# Mutating a minibinder against a putative quinol monooxygenase

The target is a putative quinol monooxygenase from Alphaproteobacteria, possibly just one domain of the protein.

Target sequence: MNANGENAGECEICLVARLVPKTGQAAALADAVLSIVDDVLQEDGCIAYIPHVAKGGTGGTGATGEVIMYEVWANQATLDAHAAGPNLGRLVIRFDELLAEPLQLEVLQRIG

The site is mainly a helical stretch from Gln76 to Phe95, with loop residues including Gly9, Glu10 and Asn75, and Leu103 on a strand. The binder has 70 residues and three helices.

Starting binder: QESFIEFLAENERRARQYLEWLPEFIERAIERLDEGSPEERRERREVLRRLLARFEEVRRILEEFRRRRQ

All structures and outcomes here are computed, and none has been checked by experiment. Each trial mutates the baseline, the best design so far, and is compared with it.

## Trial 1: Arg14Ile and Trp21Ser

In binder helix 2, Arg14 packs against target Ile93, hydrogen-bonds to its backbone and pairs with Glu97, while lying near the like-charged Arg94. Trp21 hydrogen-bonds to the target's Ala83 backbone and contacts Val92 and Phe95. What happens when both are replaced?

Result: The variant is predicted to bind far worse, with no reliable placement on the target, so the baseline stays. Losing the large indole ring is a plausible cause, but neither mutation is tested alone.

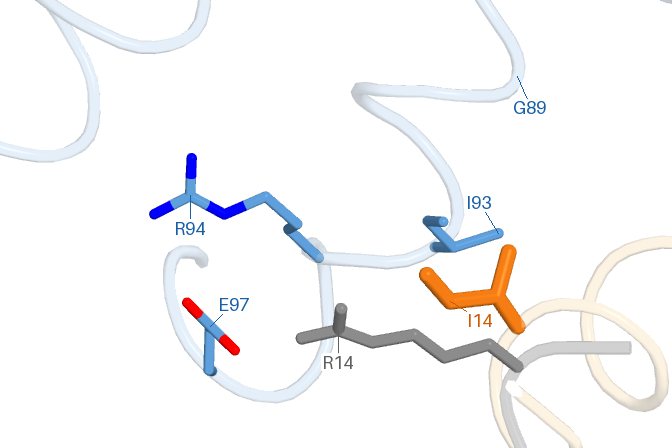
Arg14Ile, overlaid on the earlier design's pose, with the old side chain gray, the new one orange, and target Gly89, Ile93, Arg94 and Glu97 blue. Only one of the repeated predictions is pictured each time, with dashes for its possible hydrogen bonds; the description keeps to bonds found in a majority of the models.

## Trial 2: Gln1Asp and Phe25Met

Gln1, at the binder's tip, grazes target Pro86, and Phe25 in helix 2 rests on Ala83. How do aspartate and methionine compare?

Result: The pair is superior by the score and enters the baseline. Asp1 packs against Pro86, and Met25 reaches both Ala83 and Ala84. Binder Ala29 and Val47 gain contact with target Asp80, and Glu40 with Gly9, although Arg28 loses its salt bridge to Asp80. Flexible methionine may let the helices settle closer, but either mutation could be responsible.

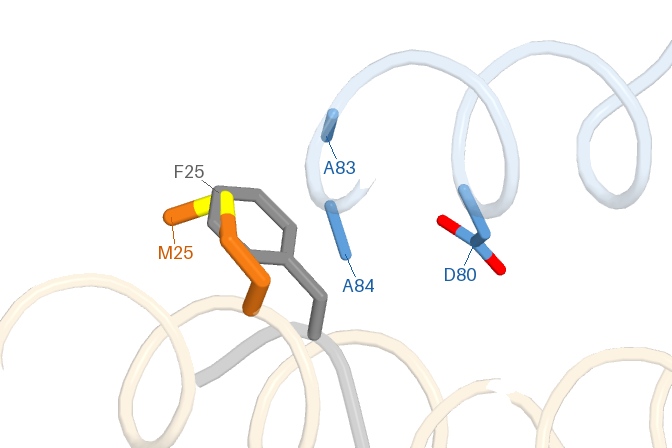
Phe25Met beside target Asp80, Ala83 and Ala84.

## Trial 3: Arg44Ile

Arg44 in binder helix 3 forms a salt bridge with target Glu10. What does isoleucine do here?

Result: A much weaker binder is expected, and no dependable pose emerges. The mutation is dropped. Binder Glu40 and Glu43 also lie near target Glu10, so the arginine probably offsets an acidic cluster, which isoleucine cannot do.

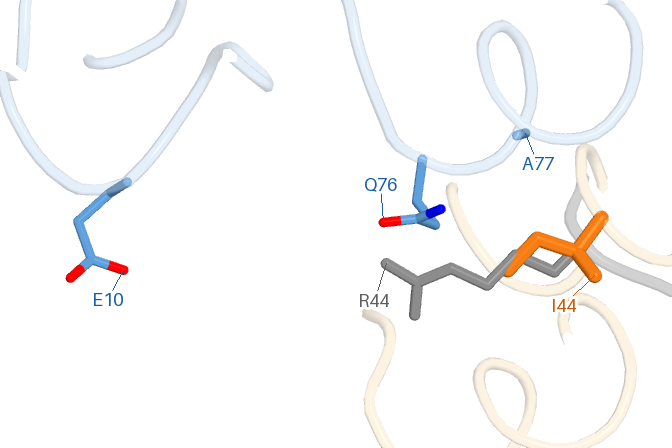
Arg44Ile with target Glu10, Gln76 and Ala77.

## Trial 4: Glu40Asp and Glu43Gly

Both helix 3 glutamates sit near the like-charged target Glu10. Glu40 also packs against Gly9 and Glu10 and hydrogen-bonds to the latter's backbone. What follows from shortening one side chain and removing the other?

Result: The variant is far inferior by the score, lacks a credible pose and is discarded. Aspartate may fall short of the target loop, or glycine may loosen the helix, outweighing any relief from repulsion.

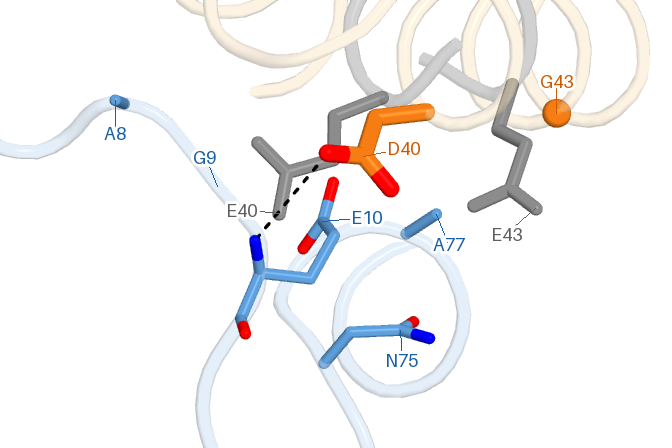
Glu40Asp and Glu43Gly near target Gly9, Glu10, Asn75 and Ala77.

## Trial 5: Phe4Leu and Arg13Ser

Phe4 in helix 1 covers target Pro86, Gly89, Arg90 and Ile93. Arg13 in helix 2 only brushes Asp96 and Glu97 in this baseline. How does the binder fare with smaller residues at both?

Result: Predicted binding is far worse, with no trustworthy pose, and neither mutation is kept. Leucine may not replace a flat ring lying over glycine, though Arg13Ser could also contribute.

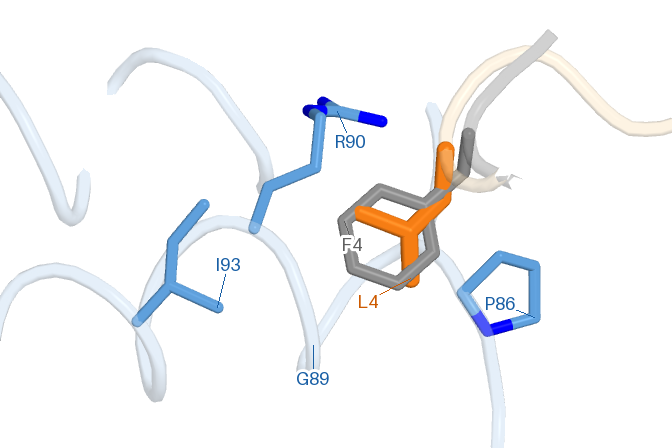
Phe4Leu with target Pro86, Gly89, Arg90 and Ile93.

## Trial 6: Glu10Lys

The binder's own Glu10, in helix 1, has no persistent contact with the target. What does reversing its charge do?

Result: The model predicts better binding, and Lys10 joins the baseline. It has no persistent contact either, so the contacts do not explain the gain. Longer-range electrostatics is one possibility.

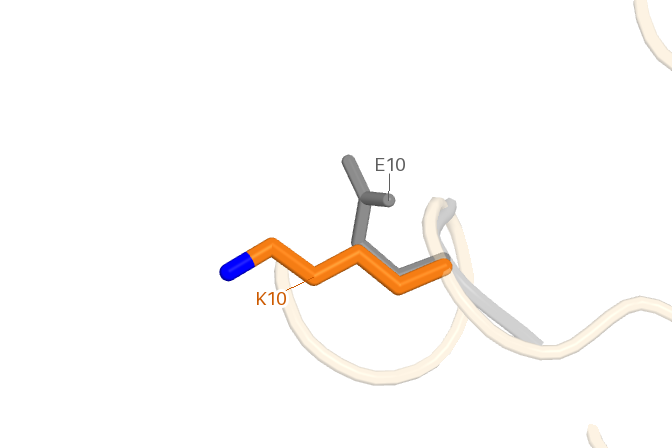
Binder Glu10Lys, with no target residue close enough to be drawn.

## Trial 7: Met25Val

Met25 in helix 2 lies against target Ala83 and Ala84. How does a short, branched side chain compare?

Result: The score is about the same, so methionine stays. Val25 touches only Ala83, suggesting that a modest hydrophobic contact suffices here.

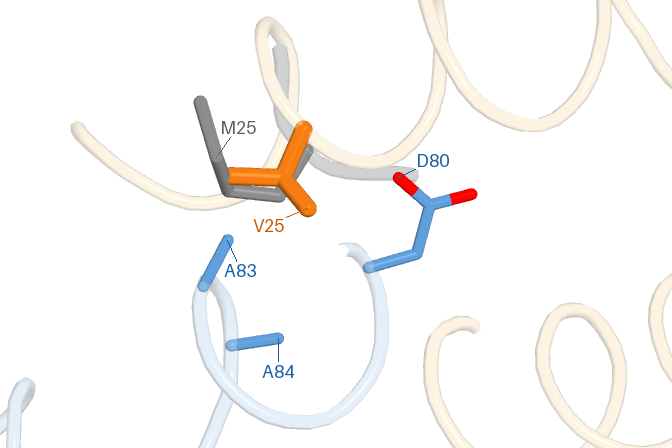
Met25Val beside target Asp80, Ala83 and Ala84.

## Trial 8: Arg32Gln

Arg32 in helix 2 packs against target Gln76. What is the effect of a neutral polar replacement?

Result: This variant is expected to be a weaker binder and is set aside. Gln32 still contacts Gln76, so the missing ingredient may be positive charge near target Asp80.

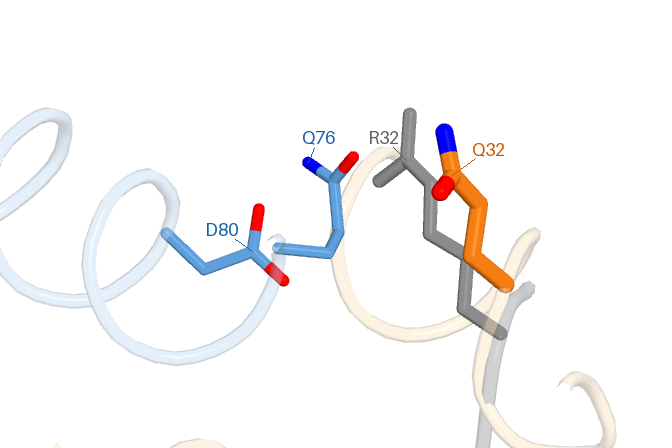
Arg32Gln with target Gln76 and Asp80.

## Trial 9: Ser3Asp and Arg32Met

Ser3, in the binder's opening loop, has no lasting target contact, while Arg32 again rests on target Gln76. What do an acid and a hydrophobic chain bring?

Result: The pair is inferior by the score, leaving the baseline unchanged. Asp3 makes no lasting contact, Met32 keeps Gln76, and binder Glu43 gains packing against Ala77. As in trial 8, lost charge at position 32 could explain the decline, though Asp3 may share in it.

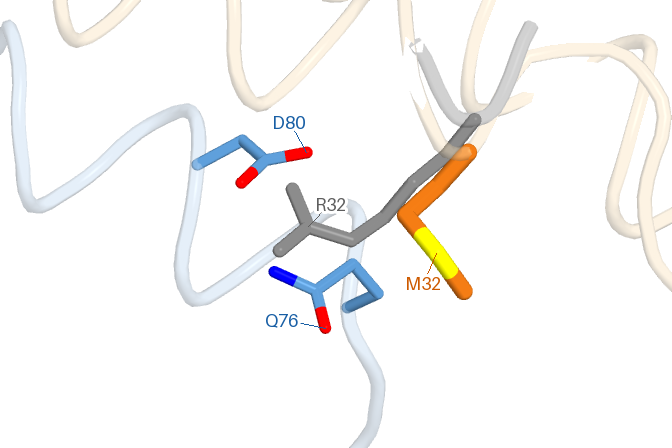
Arg32Met with target Gln76 and Asp80.

## Trial 10: Arg13Gly

In the current baseline, Arg13 of helix 2 forms a salt bridge with target Asp96. What happens without its side chain?

Result: The binder is predicted to bind worse, so arginine stays. Gly13 loses the contact, although binder Gln17 gains a hydrogen bond to the Ile93 backbone. The lost ion pair and glycine's poor helix propensity are both plausible costs.

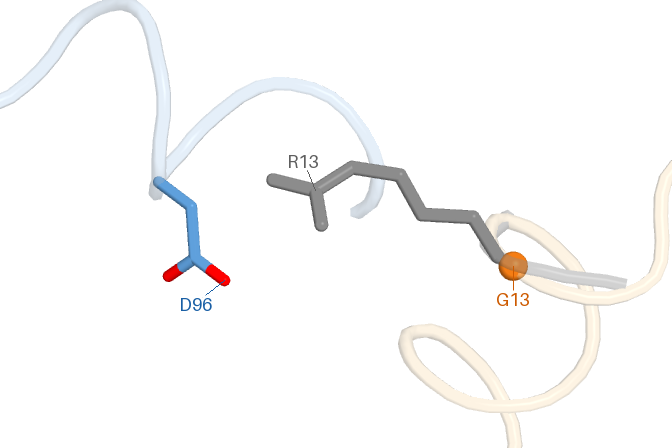
Arg13Gly near target Asp96.

## Trial 11: Arg14Glu

Binder Arg14 packs against target Ile93, hydrogen-bonds to its backbone and makes a salt bridge with Glu97. How does the opposite charge fare?

Result: A stronger binder is expected, and Glu14 is carried forward. Only the Ile93 packing survives, so the remaining contacts do not account for the gain. Glutamate may suit nearby target Arg94 better, although no salt bridge appears.

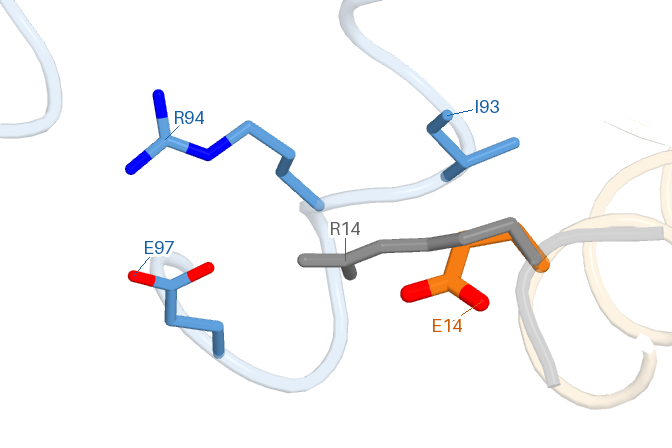
Arg14Glu with target Ile93, Arg94 and Glu97.

## Trial 12: Gln17Ala and Leu51Ser

Gln17 in helix 2 packs against target Ile93 and hydrogen-bonds to its backbone and to Asp96. Leu51 in helix 3 contacts Ala84. What does trimming both do?

Result: The variant is superior by the score and becomes the baseline. Ala17 only skims Val92 and Ile93, Ser51 only skims Ala84, and binder Met25 loses Ala84. However, binder Trp21 gains Leu88, and Arg44 gains Gln76 and Ala77. Smaller side chains may let these larger ones seat better, though the two mutations cannot be judged separately.

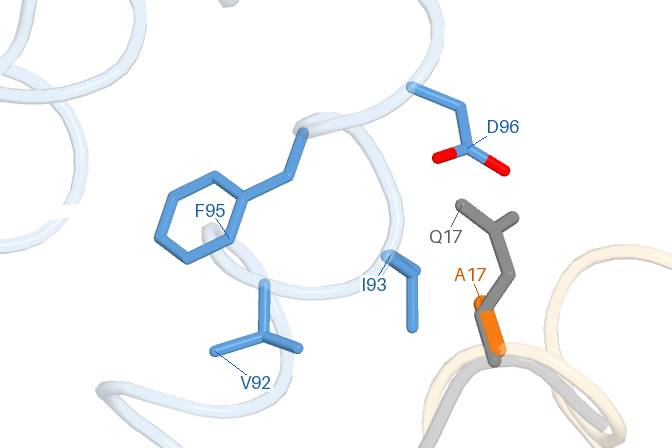
Gln17Ala beside target Val92, Ile93, Phe95 and Asp96.

## Trial 13: Ile5Met

Ile5 in helix 1 has no regular contact with the target. Does methionine change anything?

Result: Predicted binding is essentially unchanged, and isoleucine is retained. Met5 also stays clear of the target, which probably explains the tolerance. Binder Arg44 loses its Gln76 contact at no evident cost.

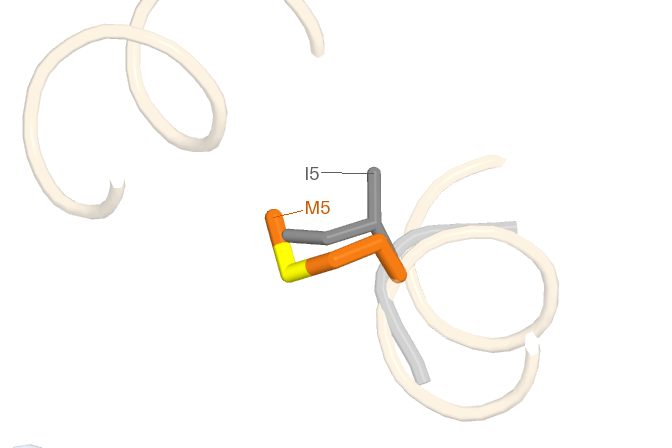
Ile5Met, with no target residue close enough to be drawn.

## Trial 14: Phe4Val

Phe4 in helix 1 still spans target Pro86, Gly89, Arg90 and Ile93. How does valine perform there?

Result: It is predicted to bind far worse, with no convincing pose, so Phe4 stays. This single mutation isolates the position. Together with trial 5, it suggests that smaller aliphatic side chains cannot cover the patch as the ring does.

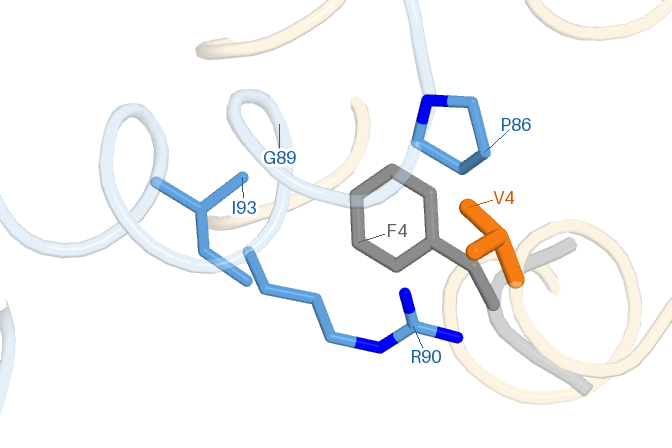
Phe4Val, overlaid on the earlier design's pose, with target Pro86, Gly89, Arg90 and Ile93.

## Trial 15: Glu14Ile and Arg32Gln

In helix 2, Glu14 contacts target Ile93 and Arg32 contacts Gln76. What comes of making both neutral?

Result: The variant is far inferior by the score, has no reliable pose and is dropped. Arg32Gln alone cost less on an earlier baseline, so Ile14 may add to the damage, perhaps by fitting poorly at a charged rim. It also features in trial 1, but is never tested alone.

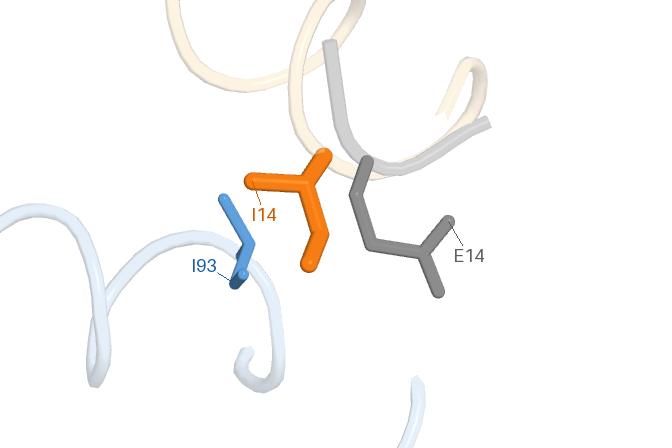
Glu14Ile, overlaid on the earlier design's pose, with target Ile93.

## Trial 16: Pro23Ala, Met25Val and Arg28Ser

Along helix 2, Pro23 has no sustained target contact, Met25 rests on target Ala83, and Arg28 grazes Leu105. How do three substitutions act together?

Result: The design is expected to be a stronger binder, and all three are kept. Val25 contacts Ala83 and Ala84, Ala23 and Ser28 have no sustained contacts, and binder Ala29 loses Asp80. Met25Val was neutral earlier, so replacing a helix-disrupting proline is a plausible source of the gain, though it is not isolated.

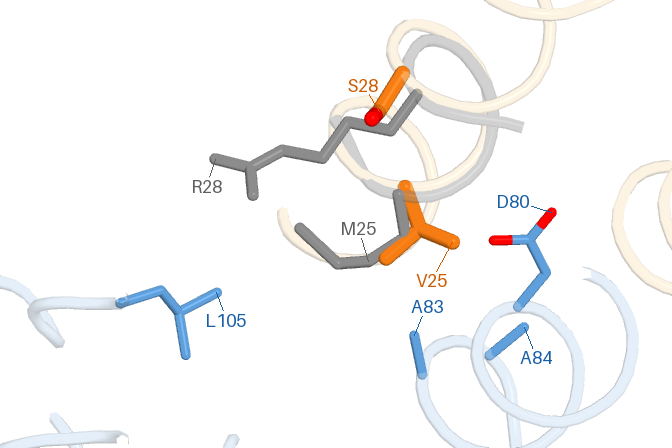
Met25Val and Arg28Ser with target Asp80, Ala83, Ala84 and Leu105.

## Trial 17: Ser3Ala and Leu52Ile

Ser3 in the opening loop lightly touches target Arg90, while Leu52 in helix 3 has no stable contact. What do these substitutions change?

Result: The score is about level, and the baseline stands. Neither new residue holds a target contact, consistent with peripheral roles. Binder Glu40 no longer sits close to the like-charged target Glu10, without evident benefit.

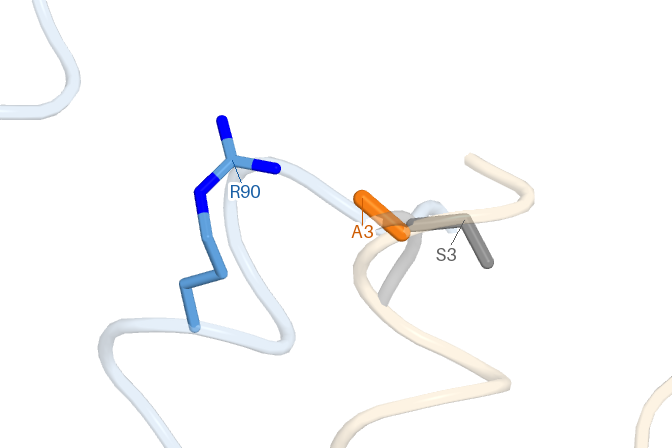
Ser3Ala near target Arg90.

## What this target wants from a binder

The best design comes from trial 16 and is far superior to the start by the score, with a confidently predicted interface. It carries Gln1Asp, Glu10Lys, Arg14Glu, Gln17Ala, Pro23Ala, Phe25Val, Arg28Ser and Leu51Ser.

Final binder: DESFIEFLAKNEREARAYLEWLAEVIESAIERLDEGSPEERRERREVLRRSLARFEEVRRILEEFRRRRQ

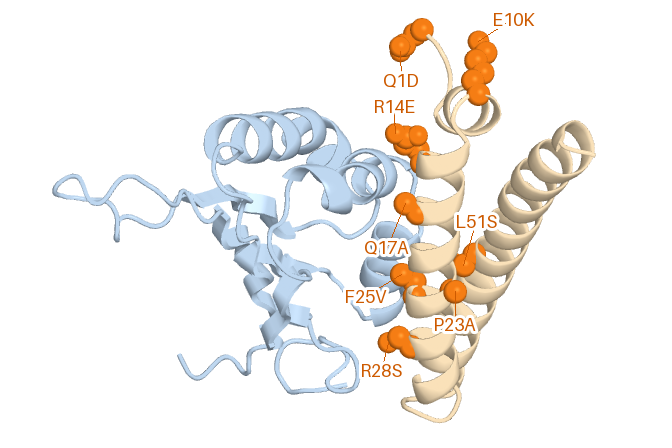
The final complex, with the target pale blue, the binder pale orange and side chains that differ from the start as orange spheres.

The predictions favor an aromatic core. Binder Phe4 covers target Pro86, Gly89, Arg90 and Ile93, while Tyr18 and Trp21 hydrogen-bond to the backbones of Ala84 and Ala83 and pack nearby. Only Phe4 is tested alone. Hydrophobic Phe7, Leu22, Val25 and Val47 extend the packing, with a small side chain sufficing at position 25.

At the rim, the predictions favor arginine at binder positions 13, 32 and 44, which form salt bridges in at least some models with target Asp96, Asp80 and Glu10, respectively. They also prefer lysine at binder position 10, glutamate at 14, and small residues at 17 and 51 as a pair.

They argue against shrinking Phe4 or removing those three arginines. More tentatively, because the evidence comes from paired mutations, they disfavor isoleucine at 14, serine at 21, and trimming Glu40 and Glu43 together.